The starting design is a nanobody aimed at a single Cache domain 2-containing protein from Rugamonas. It is modelled with CDR2 against an exposed loop, CDR3 across a short helix and neighbouring strands, and CDR1 at the edge. Every structure and binding outcome here is computed by a prediction model, not measured.

Target sequence: MATGRRSALRRLMLAAAALAPALPLSAAPATTADNGTAERTLALVRRAVAHLQQVGPQRAFADFSDPRGAFVDGTLYIAVNDAVSGVNLAHGLTPKVVGNSLLELQDSDGVFVIKKLIAVGNSPNHRGWIEYKWPHPLSHQWQRKRAYTERVGGVLVTSGYFP

Starting nanobody sequence: EVQLLESGGGLVQPGGSLRLSCAASGRTPSIYYMGWFRQAPGKGREFVATIYEVRDRTYYGDSVKGRFTISRDNSKNTAYLQMNSLRAEDTAVYYCAAATTALIVMRSPNDADYWGQGTQVTVSS

Here is the predicted structure of the unmutated complex.
């Protein structure tokens, strides 16, 4: 471990989601103009929910966690968290976080992002939008992010964009 | 590519103090955590301390809490580890580490994305 970590910084990752700023990267093909939109974010979450219901969690979470897969779209990606514990179950940009509780995660304003997502999942409609600050995958600056989350059974399926 | 350069190690008597520095350089992605791990002979890397860029929140391993202080100097991209009340069991190679995701507090070697070369700290009784 003395030699440092191999090449993790070179993962070319772009997506916008509630829980994970992209690792940088270098030659991002998404331009500064591809911050996503509310419409595309909602559509991505809906498609992910349908996929989860069709193929079951084992296959769906693997598909969501593929940074080159069908559930990464520019700066948009899917994250899945346990709706009670906040443990990450899938992550389209930073798969190494799978299995970790993200309950302690705070944005630049000190907001506990996952606790806000859980509160939405426990609301009467089990879905909705929240806002918080998140590092933009290209600029690396903390910026306002809008995330849509929907509870499906015991998990929250989330994506987000930079307005 | 981030390069982390440690300095400040050396030989010190029990009860003494040392201050380690870690300077980050190179083409950097954003670094959200900087911290220190240590490795005594024949052992794995043990978490020492980490500092989060958000409000400079700090986290410490149980064995050093109250004796070590981590801080940073934004103008220099440098983290510091002030080590007071040193004991023989603090003898180790101390490695600076950095994490490029904000998602997880950097408390395990697997959370780190970059490592320094290490600096020896020897507390001789």
């Amino acid at each position: 471990m003395a030699t440092g970590r191999r090449s993790a910084l070179r993962r070319l990752m772009l997506a916008a989601a509630a829980l994970a700023p992209a690792l940088p990267l270098s030659a991002a093909p998404a331009t500064t103009a591809d911050n996503g939109t509310a419409e595309r974010t909602l559509a991505l979450v809906r498609r992910a929910v349908a996929h989860l219901q069709q193929v079951g969690p084992q296959r769906a979470f693997a598909d969501f966690s593929d940074p080159r897969g069908a559930f990464v779209d520019g700066t948009l990606y899917i994250a899945v968290n346990d709706a009670v514990s906040g443990v990450n179950l899938a992550h389209g940009l930073t798969p190494k976080v799978v299995g970790n509780s993200l309950l302690e995660l705070q944005d630049s304003d000190g907001v506990f992002v996952i606790k806000k997502l859980i509160a939405v999942g426990n609301s009467p409609n089990h879905r909705g939008w929240i806002e918080y600050k998140w590092p933009h995958p290209l600029s690396h600056q903390w910026q306002r992010k809008r995330a849509y989350t929907e509870r499906v059974g015991g998990v929250l399926v989330t994506s987000g964009y930079f307005p | 590519e981030v390069q982390l350069l440690e300095s400040g190690g050396g030989l010190v008597q029990p009860g003494g103090s040392l201050r380690l520095s870690c300077a980050a350089s190179g083409r950097t992605p954003s670094i959200y955590y900087m911290g220190w791990f240590r490795q005594a002979p024949g052992k794995g890397r043990e978490f020492v301390a980490t500092i989060y860029e958000v409000r400079d929140r700090t986290y410490y391993g149980d064995s050093v809490k109250g004796r070590f202080t981590i801080s940073r100097d934004n103008s220099k991209n440098t983290a510091y580890l002030q080590m007071n009340s040193l004991r023989a069991e603090d003898t180790a190679v101390y490695y600076c580490a950095a994490a490029t995701t904000a998602l997880i507090v950097m408390r395990s070697p697997n959370d780190a994305d970059y490592w320094g070369q290490g600096t020896q700290v020897t507390v001789s009784s």

Numbering is sequential along each chain, with no antibody scheme. In CDR2, Y52 and R55 hydrogen-bond to the backbone of target Q106 and D109, while E53 and V54 meet target W142. That tryptophan also supports binder Y32 and A102. In CDR3, L103 and I104 pack around target V97, and R107 and D113 form salt bridges with target E104 and K96, respectively. Each trial modifies the incumbent, the best design so far.

## Trial 1: Y52R+L103I

With Y52R+L103I, predicted affinity holds steady. In CDR2, arginine keeps the tyrosine's hydrogen bond to the target Q106 backbone and adds one to that of D107. In CDR3, isoleucine still packs on target H91, V97 and W134, but trades T94 for L102. The pose shifts for no net benefit, and the starting design remains the incumbent.

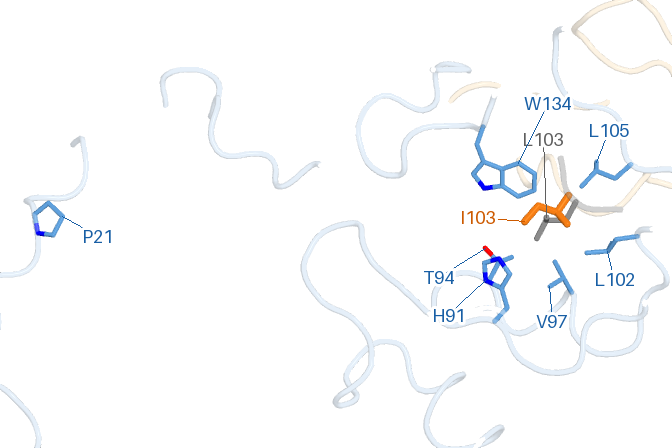
L103I near target H91, T94, V97 and W134, with the old side chain gray, the new one orange and target residues blue. The close-ups each come from a single predicted structure, whose polar contacts are dashed; the text counts only contacts that most of the models share.

## Trial 2: R57K+L103Q

The R57K+L103Q variant shows far better predicted binding. Position 57, in CDR2, only grazes target Q106 with either side chain. Q103 keeps the leucine's contacts with target V97 and W134, but exchanges H91 and T94 for L102 and L105. The pose shifts, bringing binder T101 and I104 against target K96.

Glutamine may suit a site that mixes polar and greasy groups, though the two substitutions are not tested separately. Both are carried forward.

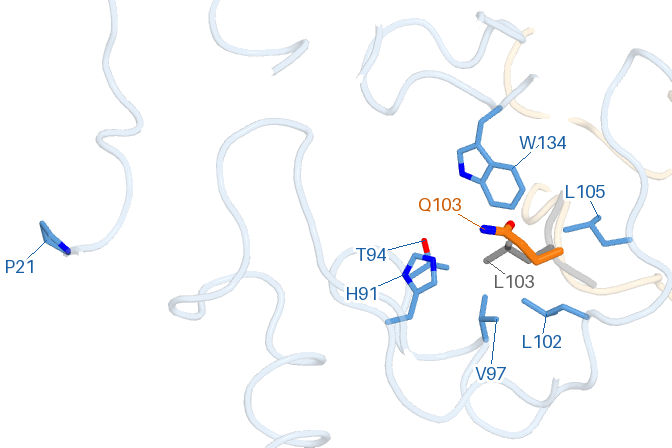
L103Q among target H91, T94, V97, L102, L105 and W134.

## Trial 3: I104E+D113E

Honestly, I104E+D113E looks like a large step backward in the prediction. The incumbent's I104 packs on target K96, V97 and N100, and its D113 pairs with K96. The variant has no reliable pose, so there are no new contacts to read. A carboxylate on a hydrophobic contact is a plausible culprit, but so is lengthening the salt-bridge partner. Neither change is kept.

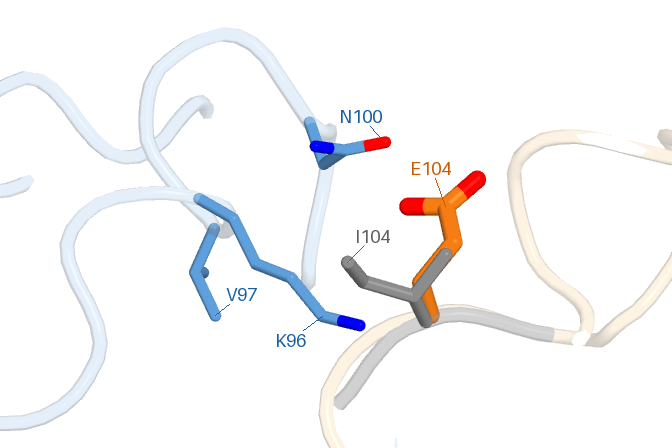
I104E, laid onto the incumbent's pose, beside target K96, V97 and N100.

## Trial 4: R55N

For the R55N variant, the interface is predicted to bind worse. Arginine reaches from CDR2 to the backbone of target D109, whereas asparagine merely brushes Q106. Binder E53 also loses its hydrogen bond to target W142, and V54 its packing on D107. A long, positive side chain probably suits this acidic loop, and R55 stays.

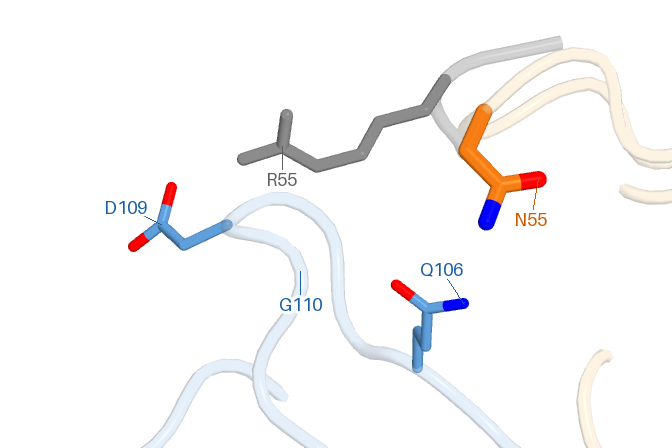
R55N near target Q106, D109 and G110.

## Trial 5: E53D+R55G+Q103E

With E53D+R55G+Q103E, predicted affinity falls sharply. D53 hydrogen-bonds to target H140 instead of W142, and G55 makes no lasting contact. E103 gains a hydrogen bond to target H91 but leaves L102 and L105. As the pose shifts, binder V54 comes off target D107 and W142. Losing the arginine fits the previous trial, although blame cannot be divided among the three. The incumbent stands.

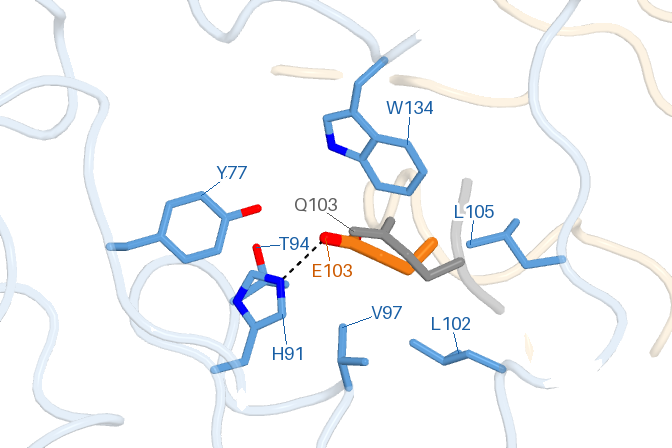
Q103E with target H91, V97, L102, L105 and W134.

## Trial 6: V54R

The V54R variant shows far poorer predicted binding. Valine sits against target D107, S108 and W142, and with arginine there the model cannot place the binder with confidence. Nearby acids might seem to invite a positive charge, but the space is probably too tight for so long a side chain. V54 is retained.

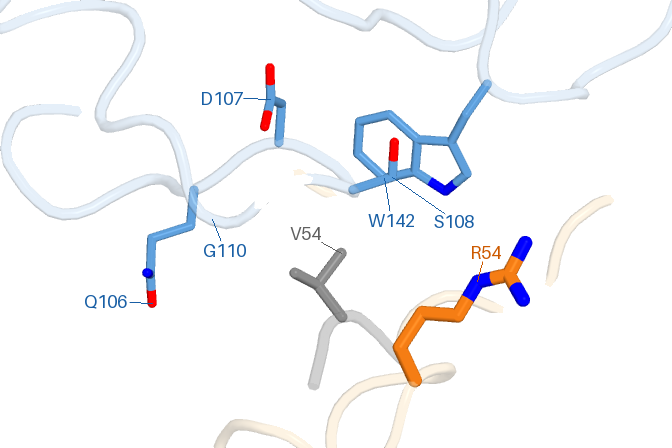
V54R, laid onto the incumbent's pose, near target D107, S108 and W142.

## Trial 7: Y52A

Y52A, honestly, looks like a wash in the model. Alanine gives up the hydrogen bond to the target Q106 backbone and makes no stable contact of its own. Binder Y32, R55 and T101 lose interactions too. The contacts do not explain why this costs so little, but the tyrosine appears dispensable. The incumbent is unchanged.

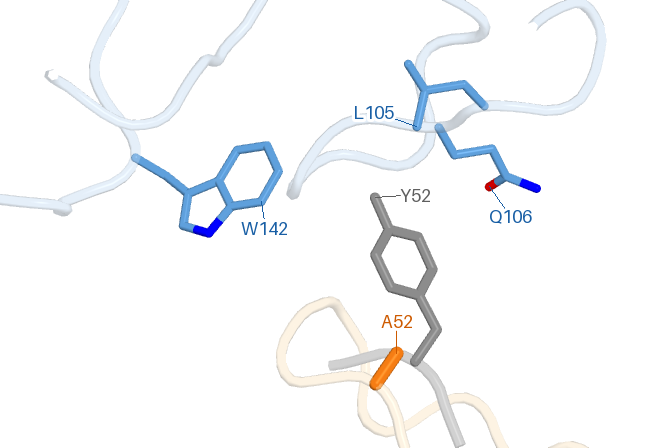
Y52A near target L105, Q106 and W142.

## Trial 8: Y52M

For Y52M, the modelled interface binds better. Methionine replaces the backbone hydrogen bond with packing on target D107 and W142, while binder R55 gains a hydrogen bond to target Q106 and contact with S108. These changes apparently outweigh lost hydrogen bonds from binder Y32 and E53 and some lost V54 packing.

A flexible, nonpolar side chain may settle against the tryptophan in a way that neither tyrosine nor alanine does. This variant becomes the incumbent.

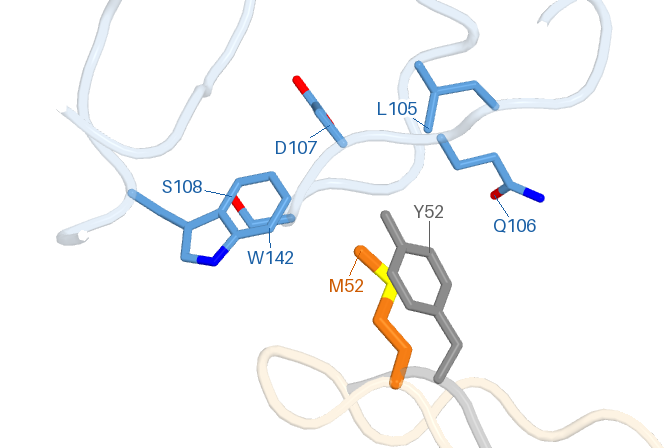
Y52M with target Q106, D107 and W142.

## Trial 9: V105I

With V105I, predicted affinity rises. The CDR3 valine has no consistent contact with the target, but isoleucine packs against target E104. One extra carbon seems enough to close a small gap, presumably against the nonpolar part of the glutamate. I105 is carried forward.

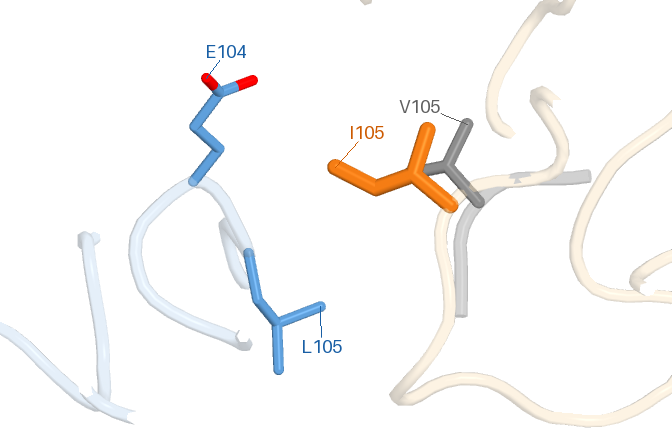
V105I beside target E104 and L105.

## Trial 10: A99D+T101S+A102G

The A99D+T101S+A102G variant shows better predicted binding. In CDR3, A99 has no regular partner, whereas D99 forms a salt bridge with target K96, joining binder D113. Position 101 stays at the fringe, and G102 gives up most of the alanine's packing on target P135 and W142.

Elsewhere, binder Y32 regains a hydrogen bond to the target H140 backbone, R55 reaches G110, and Q103 hydrogen-bonds to T94 while leaving V97. The salt bridge is an attractive explanation, but the smaller residues may also let the loop settle. All three enter the incumbent.

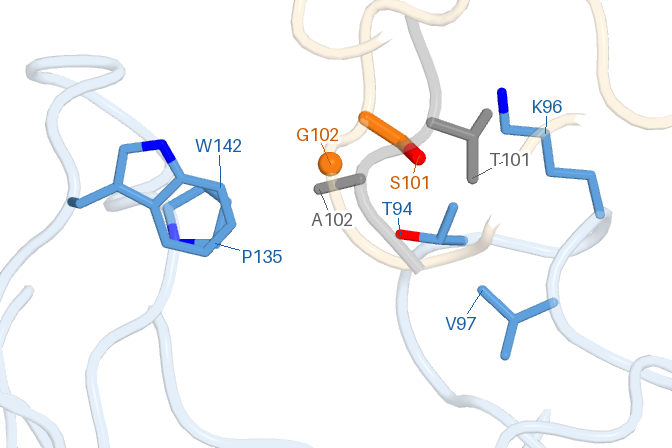
T101S and A102G near target T94, K96, P135 and W142.

## Trial 11: I105F

Frankly, the prediction makes I105F look like a major step backward. Isoleucine packs on target E104 and L105, yet the larger phenylalanine only skims L105. Binder Q103 loses packing on target T94, and binder D111 its hydrogen bond to target N100. With valine apparently too short and a ring apparently too bulky, this looks like a narrow size preference. I105 stays.

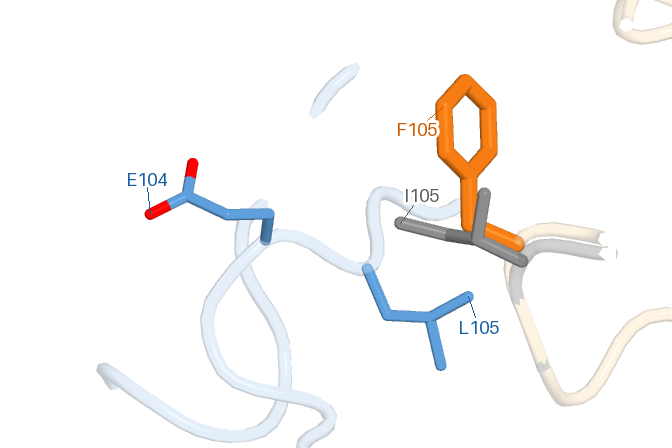
I105F beside target E104 and L105.

## Trial 12: S101R+G102N+D113E

For S101R+G102N+D113E, the interface is expected to bind far worse. The incumbent's S101 and G102 lie lightly against the target near P135, while D113 pairs with target K96. No dependable pose emerges for the variant. Larger residues could crowd the loop, and R101 would bring positive charge near K96, but D113E could contribute as well. All three are dropped.

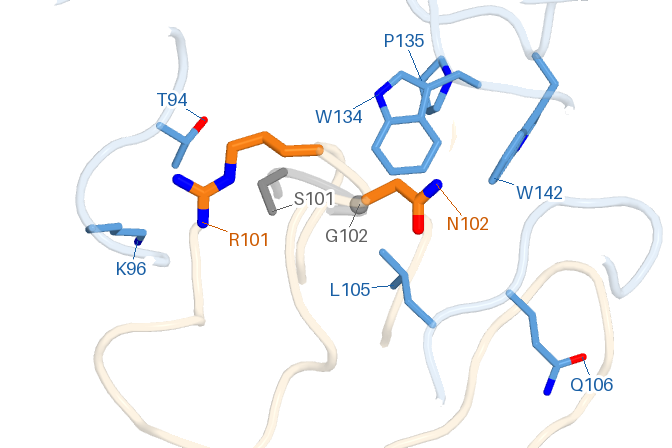
S101R and G102N near target T94, K96, P135 and W142.

## Trial 13: R55N

When R55N is made on the present incumbent, predicted affinity falls. Arginine now hydrogen-bonds to target Q106 and lies along S108, D109 and G110, while asparagine manages only a bond to the S108 backbone. Binder Q103 also trades its hydrogen bonds to target H91 and T94 for one to W134. The preference for arginine holds in both backgrounds, so it remains.

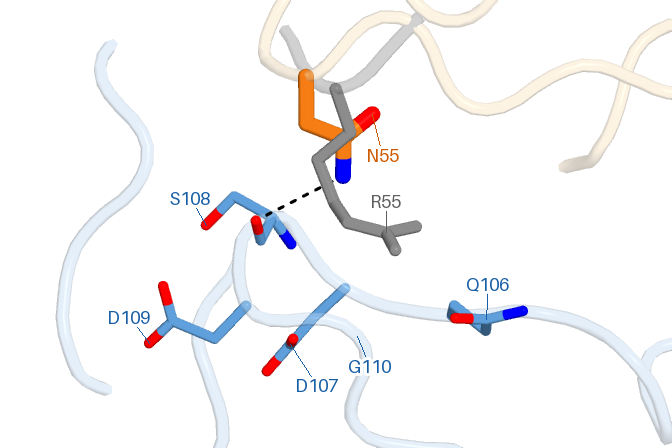
R55N along the target loop from Q106 to G110.

## Trial 14: R55Y

The R55Y variant shows much poorer predicted binding. Tyrosine still packs on target D109 and G110, but loses the Q106 hydrogen bond and the S108 contact. Size alone is evidently insufficient, and I would infer that arginine's charge and flexible reach matter. R55 is kept.

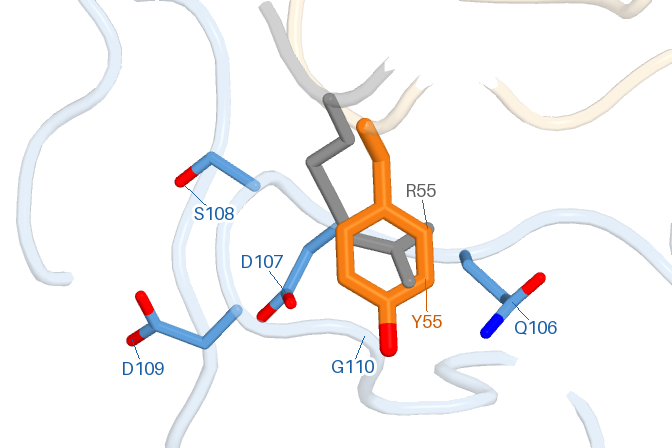
R55Y beside target Q106, S108, D109 and G110.

## Trial 15: T100D+D113W

Honestly, T100D+D113W looks like a big step backward in the model. T100 just brushes target K96, and D100 makes no persistent contact. W113 packs on that lysine but cannot replace the salt bridge, and binder D111 loses its bond to target N100. An added acid in CDR3 apparently does not make up for a well-placed one. The incumbent holds.

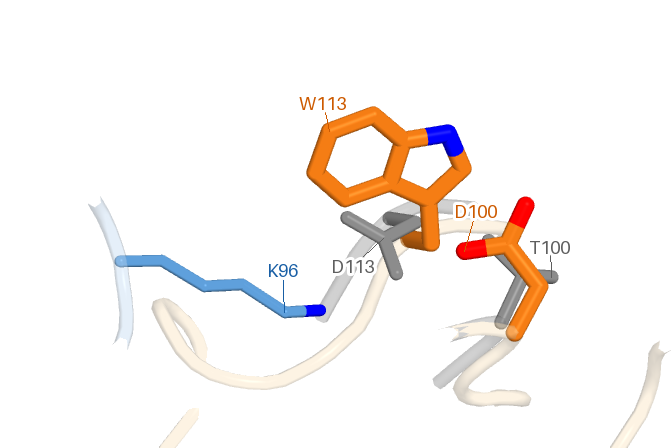
T100D and D113W around target K96.

## Trial 16: M52L+K57R+Q103I

For M52L+K57R+Q103I, the computed interface binds far worse. Leucine loses the methionine's packing on target D107 and W142. R57 gains a hydrogen bond to target Q106 as binder R55 loses its own. I103 packs on target T94, V97, W134 and P135, but cannot make the glutamine's hydrogen bonds to H91 and T94. Losses at either 52 or 103 could explain the result, and none of the three is adopted.

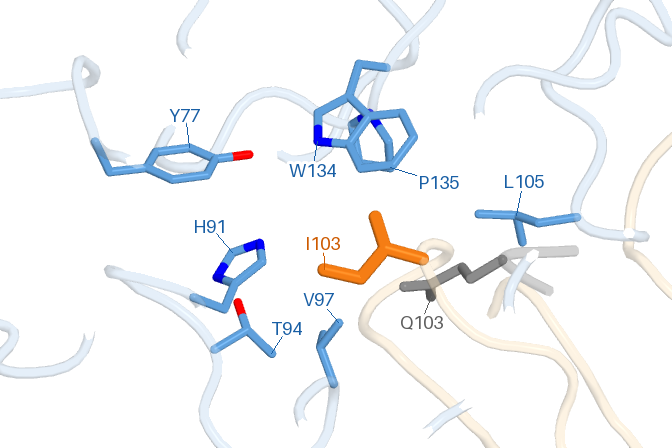
Q103I among target H91, T94, V97, W134 and P135.

## Trial 17: Y33V+D113W

With Y33V+D113W, predicted affinity drops steeply. Y33, in CDR1, hardly meets target L105, while D113 supplies a salt bridge to K96. The variant yields no trustworthy pose. Removing that bridge is the obvious suspect, though Y33 might support the nanobody's own loops. Both original residues stay.

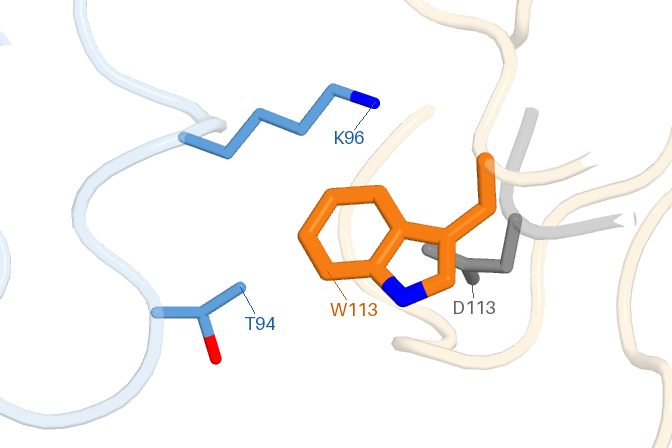
D113W, shown with target T94 and K96.

## Trial 18: S101D+G102S

The S101D+G102S variant shows far poorer predicted binding. D101 remains marginal near target K96, and S102 packs on P135 and W142 more than glycine does. However, binder D99 loses its salt bridge to K96, Y32 its bond to H140, and R55 its contact with G110. Local packing may come at the expense of the surrounding interface, so the incumbent stands.

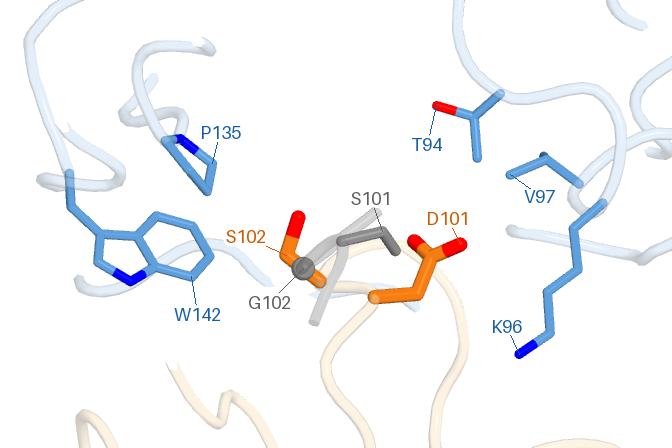
S101D and G102S near target T94, K96, V97, P135 and W142.

## The final design

The best design is the one from trial 10, carrying Y52M+R57K+A99D+T101S+A102G+L103Q+V105I. It is predicted to bind far better than the start, with a confidently modelled interface.

Final sequence: EVQLLESGGGLVQPGGSLRLSCAASGRTPSIYYMGWFRQAPGKGREFVATIMEVRDKTYYGDSVKGRFTISRDNSKNTAYLQMNSLRAEDTAVYYCAADTSGQIIMRSPNDADYWGQGTQVTVSS

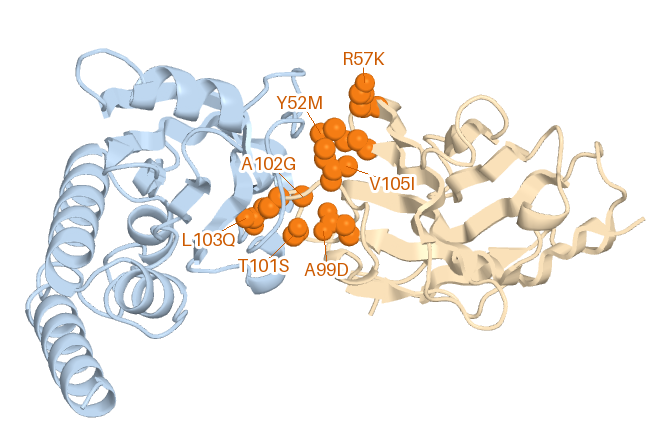
The final complex, with the target pale blue, the binder pale orange and substituted side chains as orange spheres.

## What this target wants

Around target W142 and the Q106 to G110 loop, the predictions favor flexible methionine at binder position 52, compact valine at 54 and arginine at 55, with Y32 packing on target P135 and W142. At 105 they favor isoleucine, against target E104 and L105. Single substitutions argue against arginine at 54, asparagine or tyrosine at 55, and phenylalanine at 105.

The remaining preferences rest on combined substitutions and are less certain. The predictions favor aspartates at binder 99 and 113 for target K96, with D111 bonding to K96 and N100. They also favor glutamine at 103, between target H91, T94 and W134, and hydrophobic I104 against V97. Enlarging S101 and G102, putting an acid at 104 and replacing D113 all appear only in variants predicted to bind far worse.